The target is a putative pre-16S rRNA nuclease from Balneola sp., possibly a single domain of it: MAKTIFARTLRRCKVGGLSTVYFRYISVDIGQKRTGLAHTDLLRTIASPLETVFTSDLMPHLQELIGTGQYKGLVVGWPLETSGKEGASVGRVRSFIHQVEKQFPNLEIYKVDERYSSEEASSVMILSGLPKKKRQEKKRIDQIAAAIILQRFLDFNSH

The starting design is a 65-residue minibinder: EDLRERLINLFLQHYLQKRSFARKIRRARARGRGEDDIAFLRRRFRIYTRNFERAIAELKRELRQ

The predicted pose of the binder on its target:
Amino acid sequence: MAKTIFARTLRRCKVGGLSTVYFRYISVDIGQKRTGLAHTDLLRTIASPLETVFTSDLMPHLQELIGTGQYKGLVVGWPLETSGKEGASVGRVRSFIHQVEKQFPNLEIYKVDERYSSEEASSVMILSGLPKKKRQEKKRIDQIAAAIILQRFLDFNSH
Amino acid sequence: EDLRERLINLFLQHYLQKRSFARKIRRARARGRGEDDIAFLRRRFRIYTRNFERAIAELKRELRQ
Repeated sequence: MAKTIFARTLRRCKVGGLSTVYFRYISVDIGQKRTGLAHTDLLRTIASPLETVFTSDLMPHLQELIGTGQYKGLVVGWPLETSGKEGASVGRVRSFIHQVEKQFPNLEIYKVDERYSSEEASSVMILSGLPKKKRQEKKRIDQIAAAIILQRFLDFNSH
Repeated sequence: EDLRERLINLFLQHYLQKRSFARKIRRARARGRGEDDIAFLRRRFRIYTRNFERAIAELKRELRQ
């Protein structure tokens, strides 16, 4: 079994933001064209789908969300490979993380195993029993996958 | 708001909570926690499941209208 890739950071909280008790995590599941987003409640007990955006719009969209002051942590789905080598998709995620670190130096960033999150998201859609509308289904799968990734993080760090 | 989206979100929350409670129970047993602690976790999950079933039934009634 691969070792956990959570990069938990014990970082100081800056004065002027949300309290150390009431803040959310936000997660991203970065795809080539589309990125699914999810977030938690203010007590970080449950993950919920938020939205899907074009990946090219992700950074300005995050600026807007983080500007609300509600988020102190970003959970990023990490494409795991059995090799030690990084492919093109990992490079995109690494580049994104570097941009976030530069733009939001006080935002905590965590990496989470994203394997099978799209398959789990598809299963949730099937269990709901709703007729499929292909365009809306892809957006919902992206968001649900991001929520699954975020809940993995919450479950690992619960209590 | 889209009733379909609400239904999907209810199933997602149920799926996530079922996994979370299953994991909590496994951890409690691995740690040697007593049957009272495990029974507490099971009762919480049963209450959650009952609330989920009620929410689904209500939402499905709205969808038929």

The target's site includes a largely nonpolar patch (Val124, Leu127, Leu130, Ile144, Ile148), polar residues such as Glu120, Gln151, Arg152 and Asp155, and nearby Ile46 and Pro49. The binder lays its first helix across this surface. All structures and binding changes here are computed, and none has been confirmed by measurement. Each design makes replacements in the parent, the best binder so far.

Problem. The binder's Ser20 only grazes target Asp155. Is S20K predicted to bind at least as well as the parent?

Solution. Yes, it roughly matches it. The lysine brushes target Thr45, Gln151 and Asp155 but forms no salt bridge, so its charge seems to add little. The parent stays.

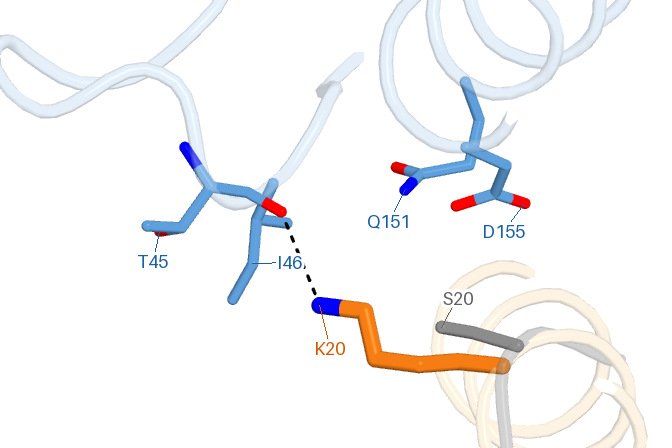
S20K near target Gln151 and Asp155, with the old side chain gray, the new one orange and target residues blue. The close-ups each come from a single predicted structure, whose polar contacts are dashed; only those that persist from model to model count as bonds in the text.

Problem. Binder Glu5, Asn9 and Gln17 skim target Arg140, Pro49 and Ile46 respectively, while Arg23 forms a salt bridge with target Asp155. Would E5Y+N9M+Q17G+R23E lose grip in the model?

Solution. Yes, its predicted grip loosens, and the parent stays. No reliable pose emerges. Putting an acid opposite Asp155 and a glycine within a helix could both hurt, but neither is tested alone.

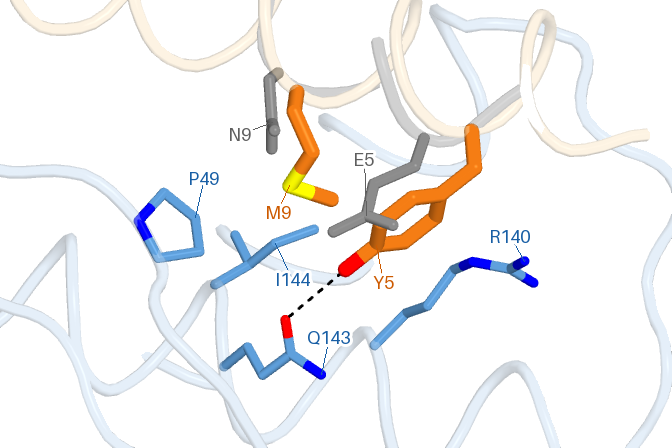
E5Y and N9M with target Pro49, Arg140 and Ile144.

Problem. Binder Leu12 rests on target Pro49, Val124 and Ile144, and Leu16 on target Ile148 and Gln151. Asn9 grazes the target, and Asp2 has no steady contact. Does D2E+N9R+L12K+L16A do anything to predicted binding?

Solution. Yes, it weakens it greatly and is dropped. The model cannot place this design with confidence. Plausibly, a charge at 12 and a shortened side chain at 16 spoil the nonpolar face.

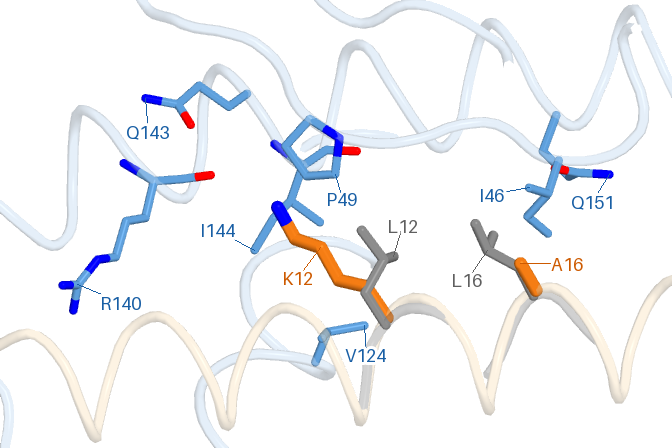
L12K and L16A, laid onto the parent's pose, with target Val124, Ile144 and Gln151.

Problem. Leu63, in the binder's second helix, has no steady target contact. What is the computed outcome of L63A?

Solution. An improvement, giving a new parent. Ala63 lies just within reach of target Gly129 and Leu130. Binder Phe11 gains packing on target Val124, while Arg4 and Leu7 leave target Leu130. The smaller residue may let the binder settle differently, though its own contacts hardly explain the gain.

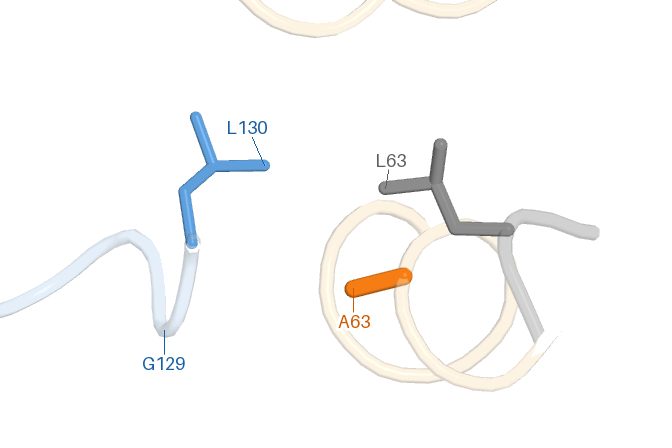
L63A with target Gly129 and Leu130, the old binder laid onto the new pose.

Problem. Binder Ile56 makes glancing contact with target Leu127 and Ser128. Is I56R expected to equal the parent or better?

Solution. Yes, it surpasses the parent and replaces it. Arg56 packs against target Leu127 and hydrogen-bonds to its backbone. Arginine probably suits this spot because its long stem can lie on a nonpolar residue while its tip donates a hydrogen bond.

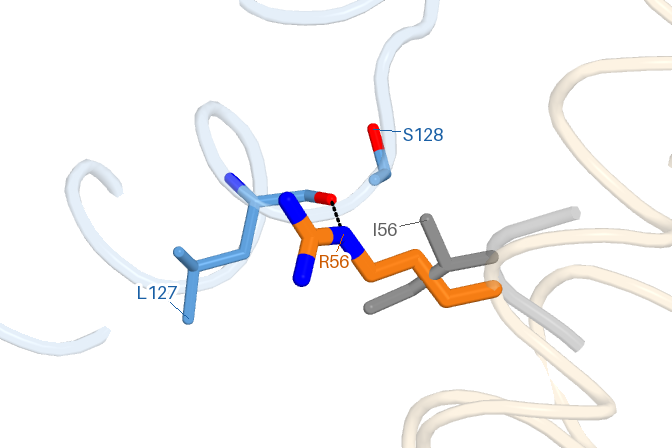
I56R beside target Leu127 and Ser128.

Problem. Binder Phe11 covers target Val124, Leu127 and Ser128, and Phe52 also meets Leu127. Binder Tyr15 hydrogen-bonds to target Glu120, and Arg27 to the backbone of target Asp155. Would F11E+Y15F+R27K+F52I loosen the modelled grip?

Solution. Yes, sharply, so it is discarded. Glu11 loses Val124, Phe15 lacks the hydroxyl that bonded to Glu120, and Ile52 no longer holds Leu127. Lys27 bonds to target Ser158 instead. An acid on the nonpolar patch and the missing hydroxyl are likely costs, though their shares are unknown.

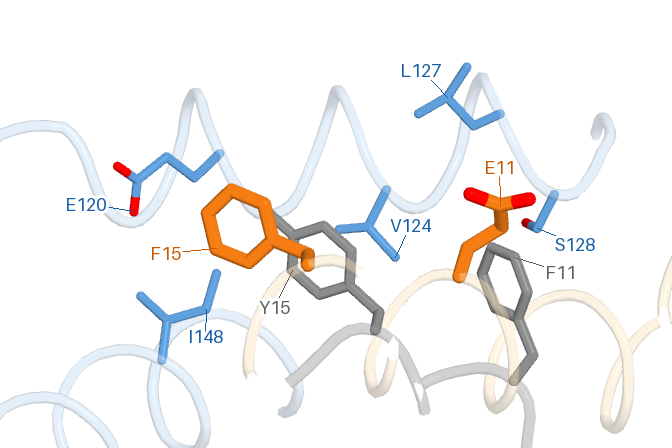
Y15F and F11E with target Glu120, Val124 and Leu127.

Problem. Binder Ser20 now hydrogen-bonds to target Asp155. Does S20T affect predicted binding at all?

Solution. Not really, and serine stays. Threonine keeps that bond, packs on Asp155 and also bonds to target Gln151, yet the extra contacts bring no clear benefit.

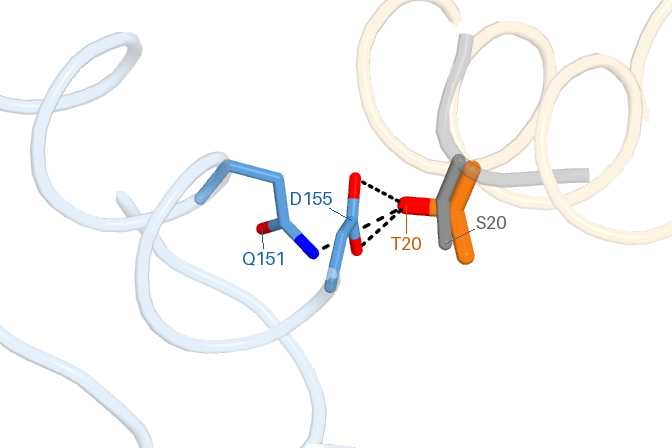
S20T with target Gln151 and Asp155.

Problem. Binder Arg19 forms salt bridges with target Glu120 and Asp155 but sits near target Arg152. Gln13 grazes target Ile46, while Asn9 and Ile47 make no steady contact. What does the model give for N9K+Q13H+R19D+I47Y?

Solution. An improvement, and all four replacements carry forward. His13 packs on Ile46, and binder Gln17 and Ser20 engage target Gln151. Lys9 and Tyr47 stay off the target. Asp19 gives up the salt bridges and lies near the like-charged Glu120. Relief from repulsion by Arg152 may compensate, but no single replacement can take the credit.

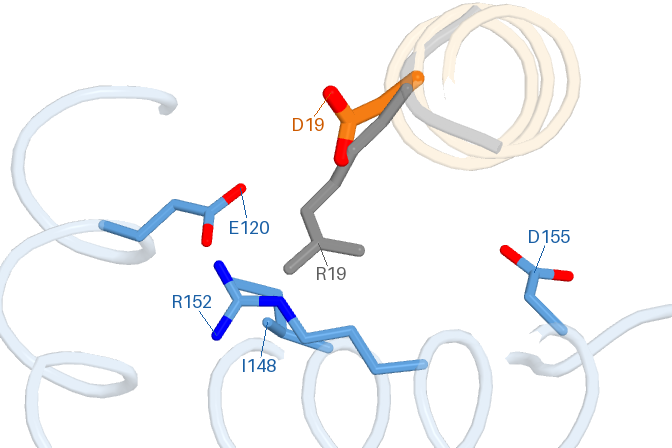
R19D among target Glu120, Arg152 and Asp155.

Problem. Binder Arg4 packs on target Leu130 and Leu16 on target Ile148. Asp19 lies near target Glu120, and Lys24 skims target Asp155. Is R4Y+L16Y+D19N+K24L predicted to keep up with the parent?

Solution. No, it falls far short and is set aside. Its pose is too uncertain to read. Tyrosine may be too bulky at 16, although the other replacements could be responsible.

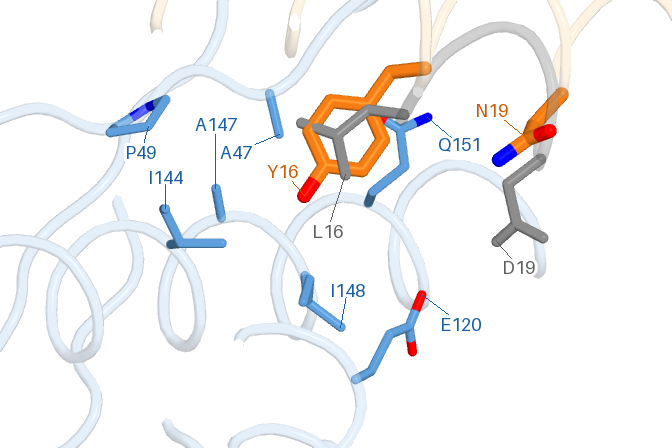
L16Y and D19N with target Glu120, Ile144 and Ile148.

Problem. In the current parent, Ser20 packs on target Gln151 and hydrogen-bonds to target Asp155. Would S20T lose grip in this setting?

Solution. Yes, its predicted grip loosens greatly, so serine remains. Thr20 bonds to and packs on Asp155, and binder Asp19 pairs with target Arg152, but binder Arg23 loses its salt bridge to Asp155. The added methyl may disturb that pairing. A replacement that is neutral in one parent can be costly in another.

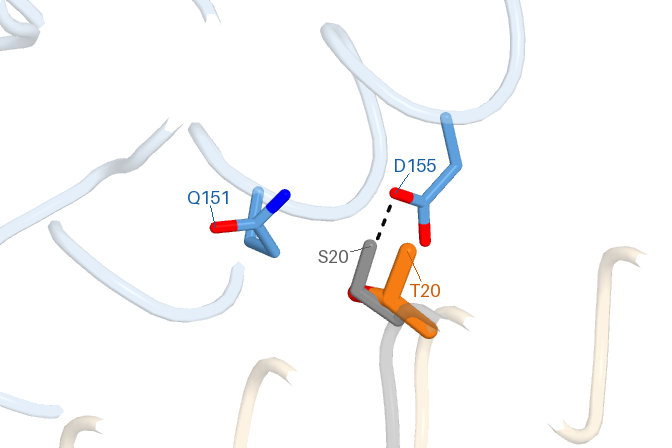
S20T in the current parent, with target Gln151 and Asp155.

Problem. Binder Leu12 now packs on target Ile144. Does L12Y change computed binding?

Solution. Yes, it weakens it severely and is not kept. Tyr12 touches target Pro49, Val124, Met125, Arg140 and Ile144. Despite this wider contact, its large ring and polar hydroxyl probably fit the nonpolar space poorly.

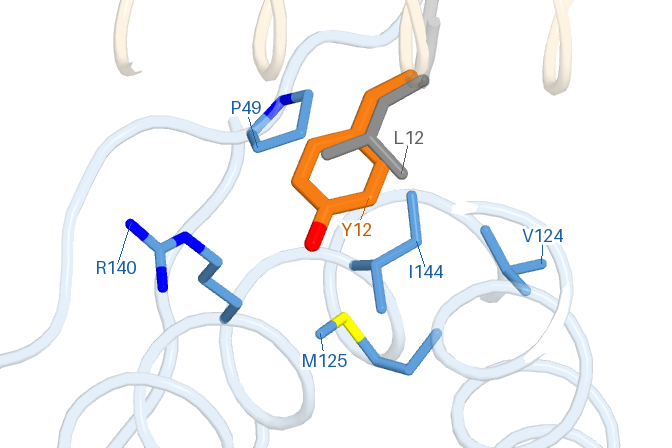
L12Y among target Pro49, Val124, Met125, Arg140 and Ile144.

Problem. Binder Arg23 forms a salt bridge with target Asp155 while lying against the like-charged target Arg152. What is the predicted outcome of R23Q?

Solution. A large reduction, leaving the parent in place. Gln23 holds no steady contact. The salt bridge and packing are apparently worth more than escaping the nearby positive charge.

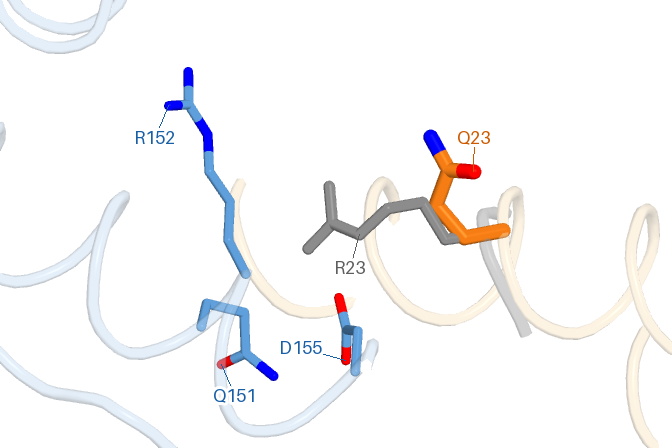
R23Q with target Arg152 and Asp155.

Problem. Binder Leu12 rests on target Ile144. Binder Arg27 packs on target Phe156 and bonds to the backbone there and at Asp155. Does L12V+R27I meet the parent's standard in the model?

Solution. Yes, it exceeds it and becomes the parent. Val12 retains Ile144, and Ile27 packs on Asp155 and Phe156. Binder Arg23 and Lys24 now pack on Asp155, and Arg31 bonds to the backbone of Phe156. Compact nonpolar residues may let the helix sit closer, but the two effects cannot be separated.

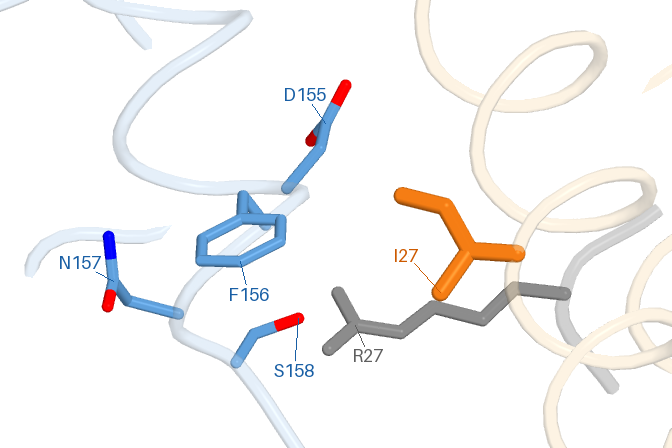
R27I beside target Asp155 and Phe156.

Problem. Binder Arg23 now packs on target Arg152 and Asp155, still forming its salt bridge. Would R23Q slacken this parent's predicted grip?

Solution. Yes, greatly, and arginine stays. Glutamine again makes no steady contact, and binder Lys24 and Ile27 lose their packing on Asp155. This suggests that Arg23 holds its neighbours in position too.

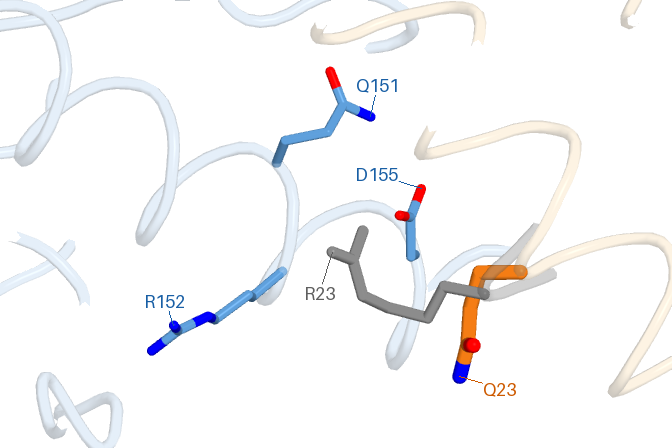
R23Q in the current parent, with target Gln151, Arg152 and Asp155.

Problem. Binder Phe11 covers target Val124, Leu127 and Ser128, with Phe52 grazing Leu127. Binder Gln17 packs on target Ile46 and bonds to target Gln151, and Arg31 bonds to the backbone of target Phe156. Does F11H+Q17E+R31H+F52Y alter modelled binding?

Solution. Yes, it weakens it, and the parent stands. His11 trades broad packing for a hydrogen bond to the backbone of Val124. Glu17 loses Gln151, His31 loses its hold, and Tyr52 still only skims Leu127. Any of the lost contacts could contribute.

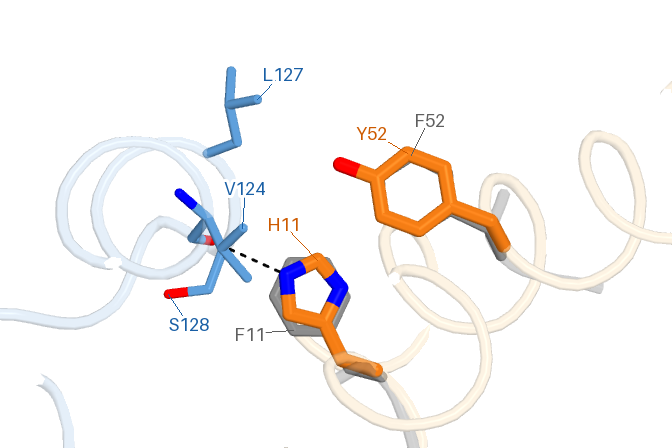
F11H and F52Y with target Val124, Leu127 and Ser128.

Problem. Binder Arg23 lies against target Arg152 and pairs with target Asp155. What outcome is computed for R23Y?

Solution. A reduction, so it is not adopted. Tyr23 packs on Asp155 but cannot form a salt bridge, and binder Lys24 and Ile27 again lose their packing there. Bulk seems unable to stand in for charge.

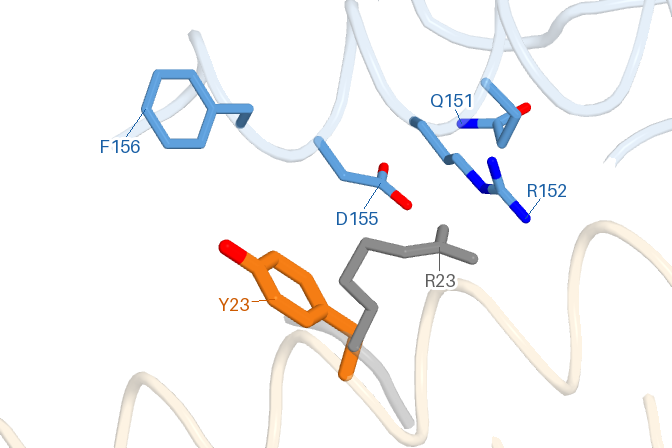
R23Y with target Arg152, Asp155 and Phe156.

The best design overall carries N9K+L12V+Q13H+R19D+R27I+I47Y+I56R+L63A. It has a confidently modelled interface and is predicted to bind far better than the start: EDLRERLIKLFVHHYLQKDSFARKIRIARARGRGEDDIAFLRRRFRYYTRNFERARAELKREARQ

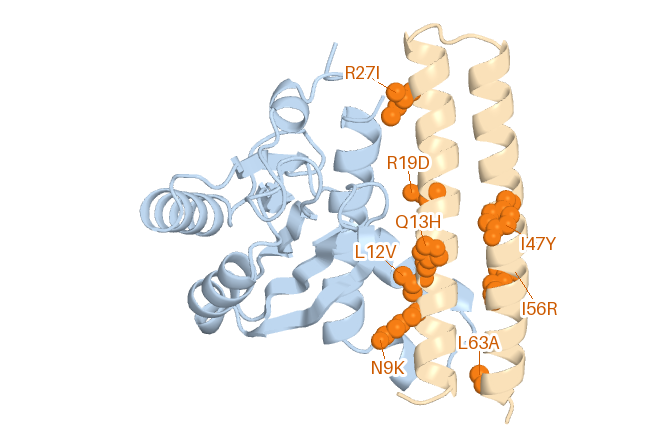
The final complex, with the target pale blue, the binder pale orange and side chains that differ from the start as orange spheres.

For this target, the predictions favor a helix with a nonpolar centre: binder Ile8 against target Leu130, Phe11 over target Val124 and Leu127, a compact aliphatic residue at 12 against target Ile144, and Leu16 on target Ile148. Beside these, binder Tyr15 and Gln17 offer hydrogen bonds to target Glu120 and Gln151. Target Asp155 is best met by a small serine at 20 and an arginine at 23, with Lys24 alongside and Ile27 reaching target Phe156. In the second helix, the predictions favor Arg56 and a small residue at 63.

They argue most directly against replacing Arg23, putting tyrosine at 12, or using threonine at 20 in the later setting. Polar or charged residues at 11 and 12, and alanine or tyrosine at 16, also look unfavorable, though that evidence comes only from combined replacements.